The target was a DUF3221 domain-containing protein from Bacillus.

Target sequence: MRKIGILVLAFFAFISGCNDKEENKIKTPKMQNLVGFILFKDDKSAVFLEGKHAPEKEDFELSQDRLIRKYKNHVVILGLSQIENKEDLVAGKKMKVWFNTLKESDPPKATIKKFNWL

Starting minibinder sequence: DVLEFEVLDEDDGGLLVRMRPRIERVGRNRYNLLVLARAYNPRTGVENNYELPRKGASRDEILRHFRKVARRHPQLAHALEAVMEIARQLPQ

Structure prediction before any mutation:
Amino acid sequence: MRKIGILVLAFFAFISGCNDKEENKIKTPKMQNLVGFILFKDDKSAVFLEGKHAPEKEDFELSQDRLIRKYKNHVVILGLSQIENKEDLVAGKKMKVWFNTLKESDPPKATIKKFNWL
Amino acid sequence: DVLEFEVLDEDDGGLLVRMRPRIERVGRNRYNLLVLARAYNPRTGVENNYELPRKGASRDEILRHFRKVARRHPQLAHALEAVMEIARQLPQ
């Protein structure tokens, strides 16, 4: 059975006042994740190709713009500011990354909390 | 000048989806959009959080953005249809 409710807080409504509906916090939700491969990184961010298939050899030579044209929304920019071991990140190796929020900009972005190799 | 609302959606599998769009008119057929979306599965405990931003976008660009997000995240699609019905009323 499918239920949908729409609340319209109209006008100049500044009402950020839909209070937290999650009053009974019995357990901490699990963080979402993505599986994929880093193509490039710097101190602050990494270009990540989401997917189970390894990048092609030529993909490591492409600019970010060309990667986005080729792979569309499977290219995700990872923020690295919240991980301590970012020096251990290796391009081209299959990995899982965890994050709280996926920002659906162009390209999509996520600040990762942790990673593991697969 | 600002339209804010909330969509609450529950699918047949018990997935709980909440969307809180904020759409600010910044010109003729120009809007700043932010949707805060949450999909929570109480059976698995998995929570997926999303931000759907667009800046200076036309109504049609906003609708195209929502369709793109719905294709990438099918669990959001039904709630996004409700959001899109409201967004279609935006002036051009």

Nothing was tested at the bench; all structures and all effects on binding are a model's predictions.

## Mutant 1: D1V/H65M/R72P

D1V/H65M/R72P ranked far worse than the starting design, and no reliable complex emerged. In the binder's first helix, His65 had rested against target Glu104, while Arg72 had formed a salt bridge to it and a hydrogen bond to the target's Asn73 backbone. Proline cannot supply that charge and disrupts helices, making it the likeliest, though unproven, cause. Binder Asp1 had no lasting contact.

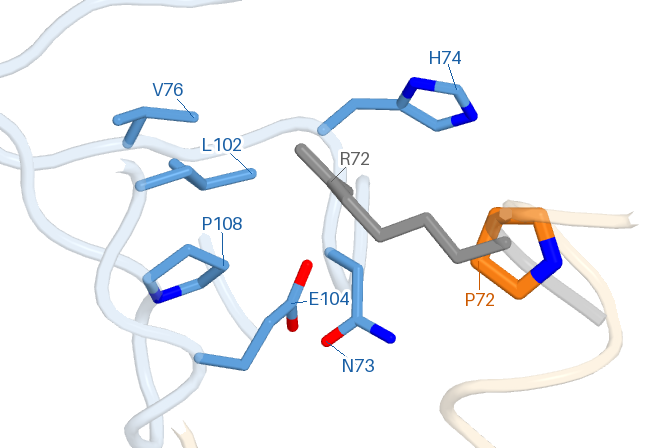
R72P near target Asn73, Glu104 and Pro108, with the old side chain gray, the new one orange and target residues blue. The close-ups each come from a single predicted structure, whose polar contacts are dashed; the text counts only contacts that most of the models share.

## Mutant 2: N48K

N48K ranked better and became the parent sequence. In the binder's fifth strand, lysine lay against target Gln32, as asparagine had. The binder moved, and its Phe5 lost touch with target Val8. Lysine's longer chain may fit beside Gln32 more comfortably, but no new contact accounted for the gain.

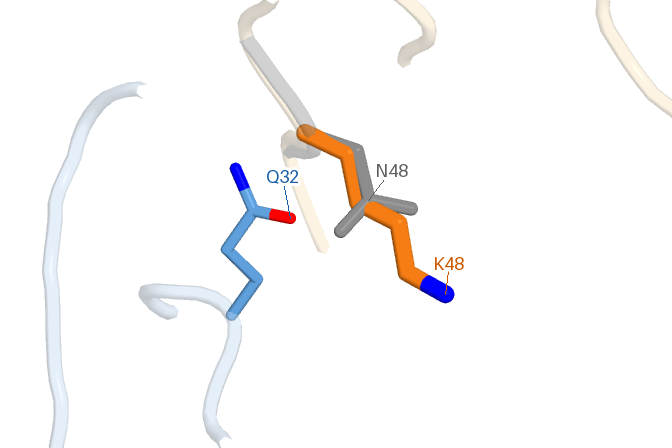
N48K beside target Gln32.

## Mutant 3: E10L

With E10L, predicted affinity was essentially unchanged, so the parent sequence stayed. Glu10, in the binder's second strand, had only grazed target Ile15, Ser16 and Asn19, and leucine found no steady partner. As the binder resettled, its His73 gained contact with target Glu104 and its Arg72 lost the hydrogen bond to target Asn73. Position 10 appeared peripheral.

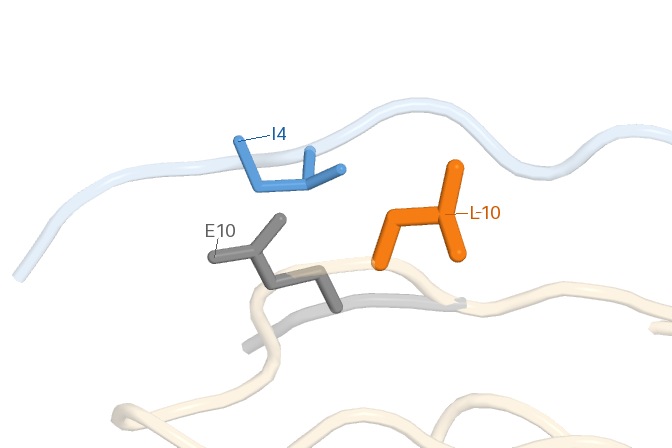
E10L with target Ile4.

## Mutant 4: E51M

E51M was a far poorer predicted binder and could not be placed with confidence. Glu51, in the binder's fifth strand, had lain against target Thr101 and Lys103 and formed main-chain hydrogen bonds with Leu102 and Glu104. Methionine has the same backbone groups, so the loss pointed to the side chain, perhaps its missing negative charge beside Lys103.

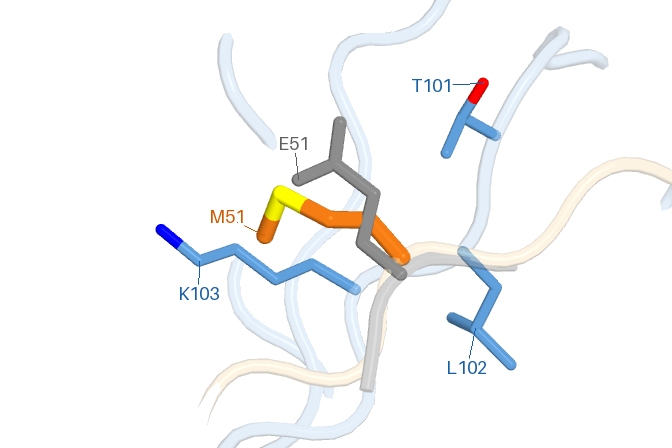
E51M near target Thr101, Leu102 and Lys103.

## Mutant 5: T44S/E47Q/R72M

Predicted affinity was much lower for T44S/E47Q/R72M, whose position on the target was uncertain. Binder Thr44, in a loop, had merely brushed target Lys30, while Glu47 had touched Pro29 and paired with the Lys30 backbone. Glutamine could in principle keep that pairing, but methionine could not replace Arg72's salt bridge to target Glu104. The separate effects were not resolved.

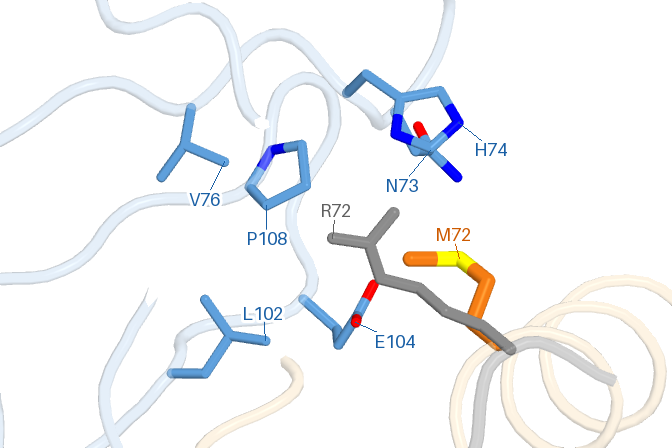
R72M near target Asn73, Leu102 and Glu104.

## Mutant 6: L3N/K48Y/E51F

L3N/K48Y/E51F ranked far worse, leaving no dependable binding mode. Binder Leu3 had made no regular target contact. The other substitutions put bulky rings on the fifth strand, against target Gln32 at position 48 and against Thr101 and Lys103 at position 51. Losing Glu51 might have sufficed, given E51M, although crowding could have contributed.

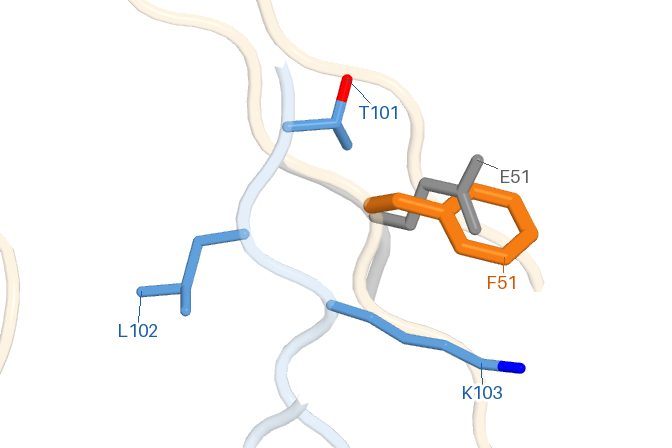
E51F near target Thr101, Leu102 and Lys103.

## Mutant 7: E51R

E51R gave much lower predicted affinity, and the modelled complex was unreliable. Arginine placed a positive charge where the binder's glutamate had lain alongside target Lys103. Repulsion was plausible, but neutral methionine had fared badly too, so the absence of glutamate was the simpler explanation.

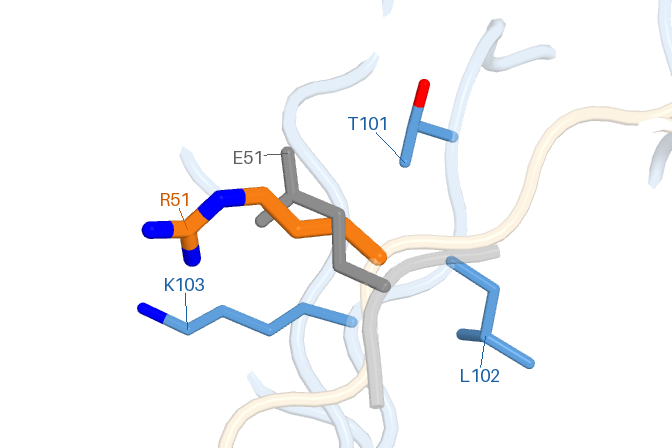
E51R near target Thr101, Leu102 and Lys103.

## Mutant 8: E6D/E47D/R72K

E6D/E47D/R72K was a much poorer predicted binder, with no clear placement, although every charge was preserved. Binder Glu6 had no stable contact in the parent sequence. Aspartate at 47 offered less side chain to target Pro29, and lysine at 72 lacked the guanidinium group with which arginine could bridge target Asn73 and Glu104. Reach and shape may matter alongside charge, though no substitution was isolated.

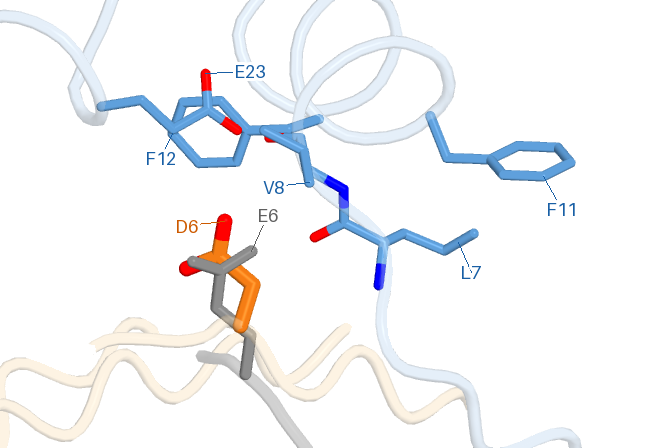
E6D near target Leu7, Val8, Phe11 and Phe12.

## Mutant 9: V46D/N49Q/L52H

V46D/N49Q/L52H ranked far below the parent sequence and yielded no trustworthy complex. All three sites lay in the binder's fifth strand. Val46 and Leu52 had offered nonpolar surfaces to target Lys30 and Glu104. Asn49 had touched target Thr101 and hydrogen-bonded with Gln32, Asn100 and Leu102. A longer amide could have upset that network, or the polar replacements on either side could have weakened the strand.

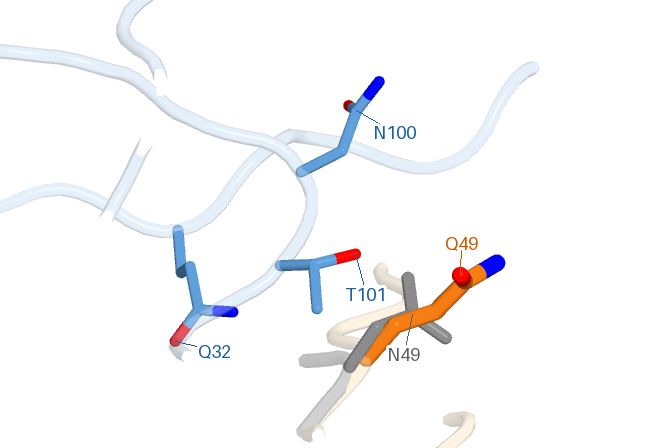
N49Q near target Gln32, Asn100 and Thr101.

## Mutant 10: E51T

For E51T, predicted affinity was far lower and the binder's location was in doubt. Threonine generally favors strands, yet it could not stand in for glutamate beside target Thr101 and Lys103. Methionine, arginine and threonine differ widely but all lack a carboxylate. That suggested a need for negative charge, even though no salt bridge had been modelled here.

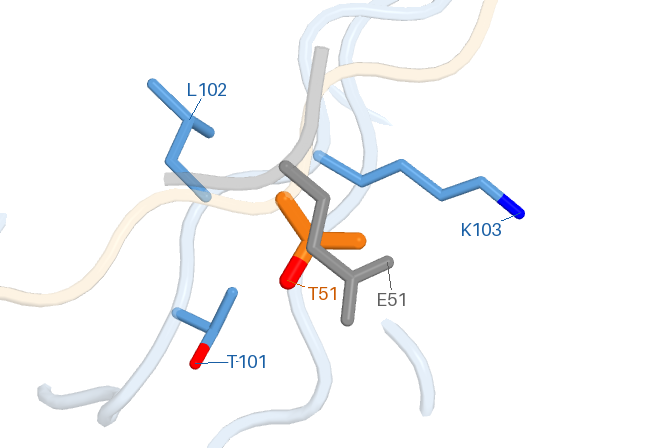
E51T near target Thr101, Leu102 and Lys103.

## Mutant 11: E10L/H73Y/I86M

E10L/H73Y/I86M ranked much worse, and no convincing arrangement was found. E10L alone had been neutral, which cast suspicion on the other two. The binder's loop residue His73 had hydrogen-bonded to target Glu104, and a larger tyrosine might not keep that geometry. Ile86, in the second helix, had no steady target partner, so any effect there was probably indirect.

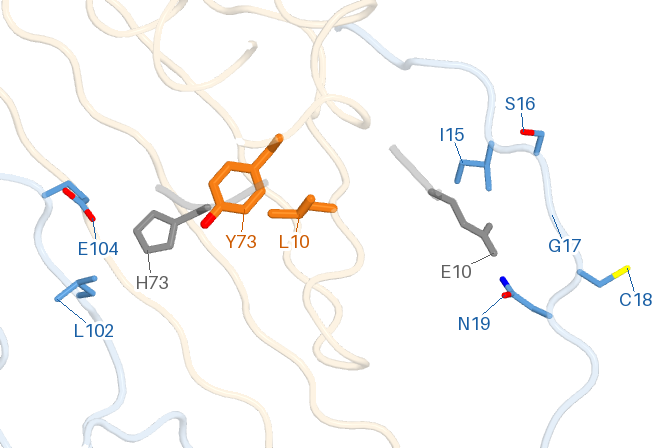
E10L and H73Y with target Ile15, Ser16, Asn19, Leu102 and Glu104.

## Mutant 12: E47P

E47P was a poorer predicted binder. Binder Glu47 had touched target Pro29 and paired with the Lys30 backbone, whereas proline only skimmed Lys30 and Gln32. The binder shifted, and its Gly45 also lost a main-chain hydrogen bond to Lys30. Proline has no amide hydrogen to donate, which probably loosened this end of the strand pairing.

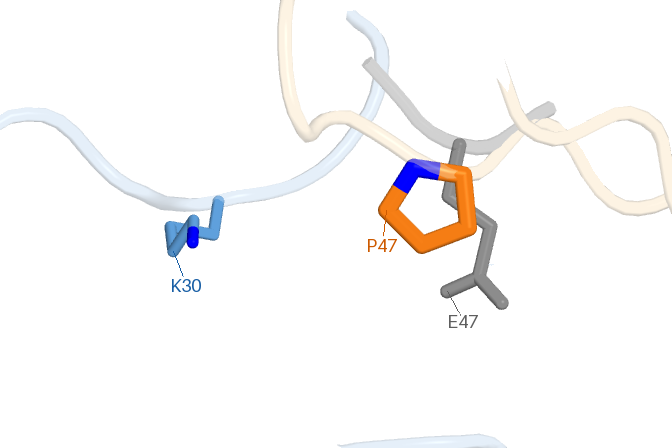
E47P beside target Lys30.

## Mutant 13: E10D/E51N/R72A

Predicted affinity was far lower with E10D/E51N/R72A, and the complex was poorly defined. Binder position 10 had contributed little. Asparagine at 51, however, removed the carboxylate beside target Lys103, and alanine at 72 could reach neither target Asn73 nor Glu104. Either loss might explain the result, though only position 51 had proved sensitive when changed alone.

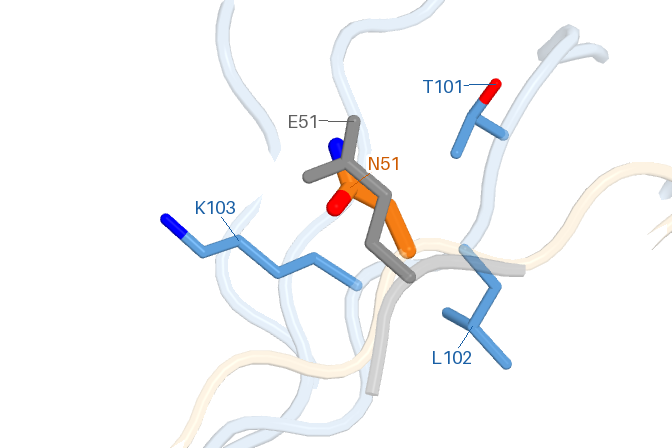
E51N near target Thr101, Leu102 and Lys103.

## Mutant 14: H73N

H73N ranked worse than the parent sequence. Asparagine in this binder loop kept histidine's hydrogen bond to target Glu104, although the binder sat differently. The contacts therefore did not explain the decline. The imidazole ring may suit the site in size or geometry better than a small amide does.

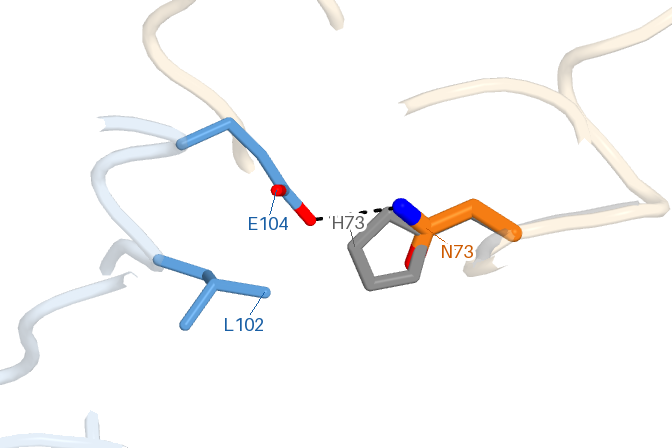
H73N beside target Leu102 and Glu104.

## Mutant 15: F5P/R43K/R54E

F5P/R43K/R54E was a far poorer predicted binder, without a credible docked structure. The binder's loop residues Phe5 and Arg43 had no persistent target contacts. Arg54, in the fifth strand, had formed a salt bridge with target Asp106 and a hydrogen bond to the Glu104 backbone. Reversing its charge beside two acids was a likely cause, but proline could also have distorted the binder.

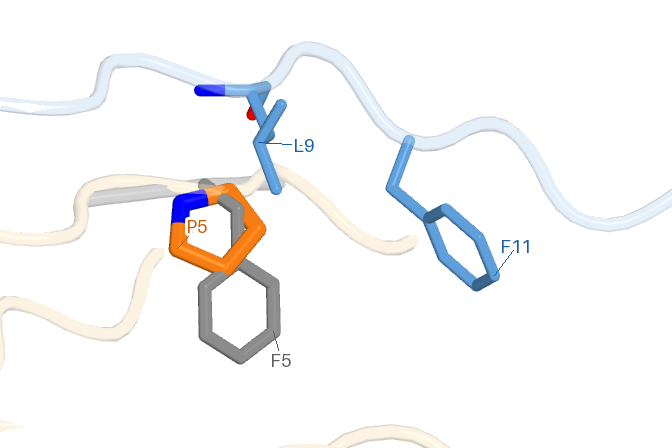
F5P near target Leu9 and Phe11.

## Mutant 16: H65Y

H65Y had higher predicted affinity and became the parent sequence, retaining N48K. Histidine in the binder's first helix had simply leaned on target Glu104. Tyrosine hydrogen-bonded to that residue's backbone, presumably because its hydroxyl reached farther. As the binder adjusted, its His73 gained packing against Glu104 and its Val69 lost it. The new hydrogen bond was a plausible source of the improvement.

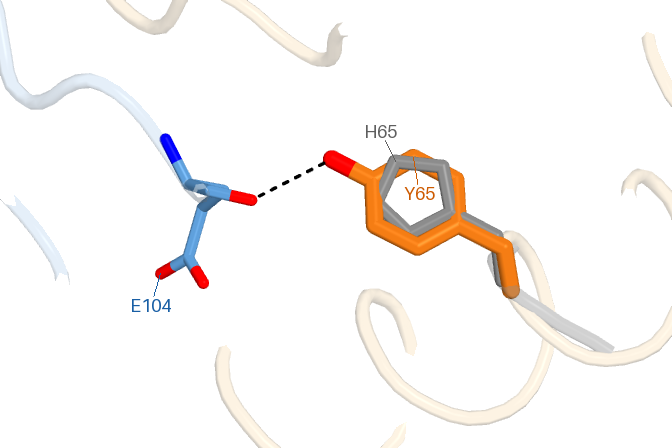
H65Y beside target Glu104.

## Mutant 17: V46P

V46P ranked worse. Valine in the binder's fifth strand had by now only light contact with target Lys30, while proline nestled against both Lys30 and Met31. However, the binder moved and its Gly45 lost the main-chain hydrogen bond to Lys30, as with E47P. Extra packing apparently did not compensate for disturbed strand pairing.

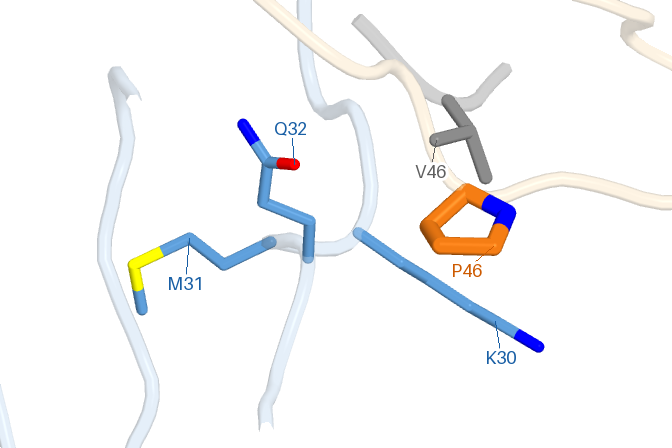
V46P near target Lys30, Met31 and Gln32.

## Mutant 18: E4V/Y50F/K68R

E4V/Y50F/K68R was a better predicted binder and was kept. In the binder's first strand, Val4 brushed target Ala10, where glutamate had grazed Ala10 and Phe11. Phe50 preserved tyrosine's contact with target Leu102, and Arg68 preserved lysine's salt bridge to target Asp106. A less polar ring may suit the leucine, and arginine offers more hydrogen-bond donors, but the contacts changed too little to credit any one substitution.

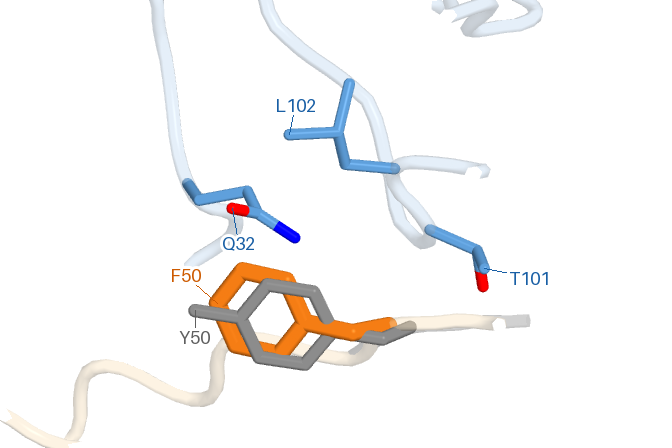
Y50F near target Gln32, Thr101 and Leu102.

## The final design and what the target favors

The best design overall carried E4V/N48K/Y50F/H65Y/K68R. It ranked far better than the starting design, and its interface was modelled with confidence.

Final minibinder sequence: DVLVFEVLDEDDGGLLVRMRPRIERVGRNRYNLLVLARAYNPRTGVEKNFELPRKGASRDEILRYFRRVARRHPQLAHALEAVMEIARQLPQ

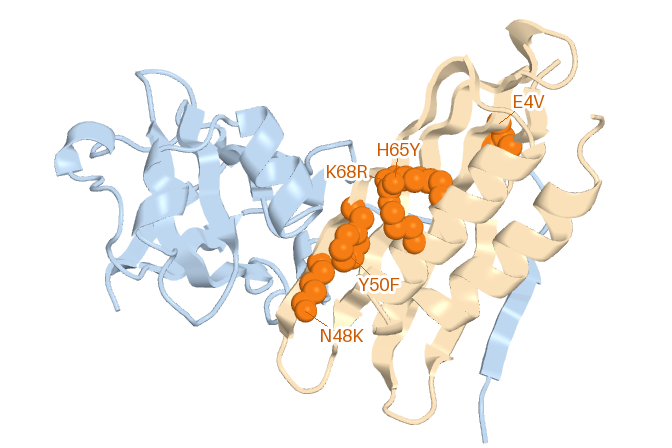
The final complex, with the target pale blue, the binder pale orange and side chains that differ from the start as orange spheres.

The predictions favored a binder strand that pairs its backbone with target Lys30 through Gly45 and Glu47, and with target Asn100, Leu102 and Glu104 through Asn49 and Glu51. Along it, they favored lysine at 48 beside target Gln32 and, most clearly, glutamate at 51 beside target Lys103. Either aromatic ring tried at 50 lay against target Leu102.

The target's acidic Glu104 and Asp106 were best served by positive charges and hydrogen-bond donors. Binder Arg54 and Arg68 met Asp106, while Tyr65, Arg72 and His73 converged on Glu104. Single substitutions supported Tyr65 and His73, whereas the arginines were only changed in combinations. Contacts with target Ile4 and Phe12 completed the interface, but those in this region varied between designs, and leucine at binder position 10 made little difference.

The predictions argued against replacing Glu51, putting proline at 46 or 47, and exchanging His73 for asparagine. More tentatively, they discouraged altering Asn49 or Arg72, or placing an acid opposite target Asp106.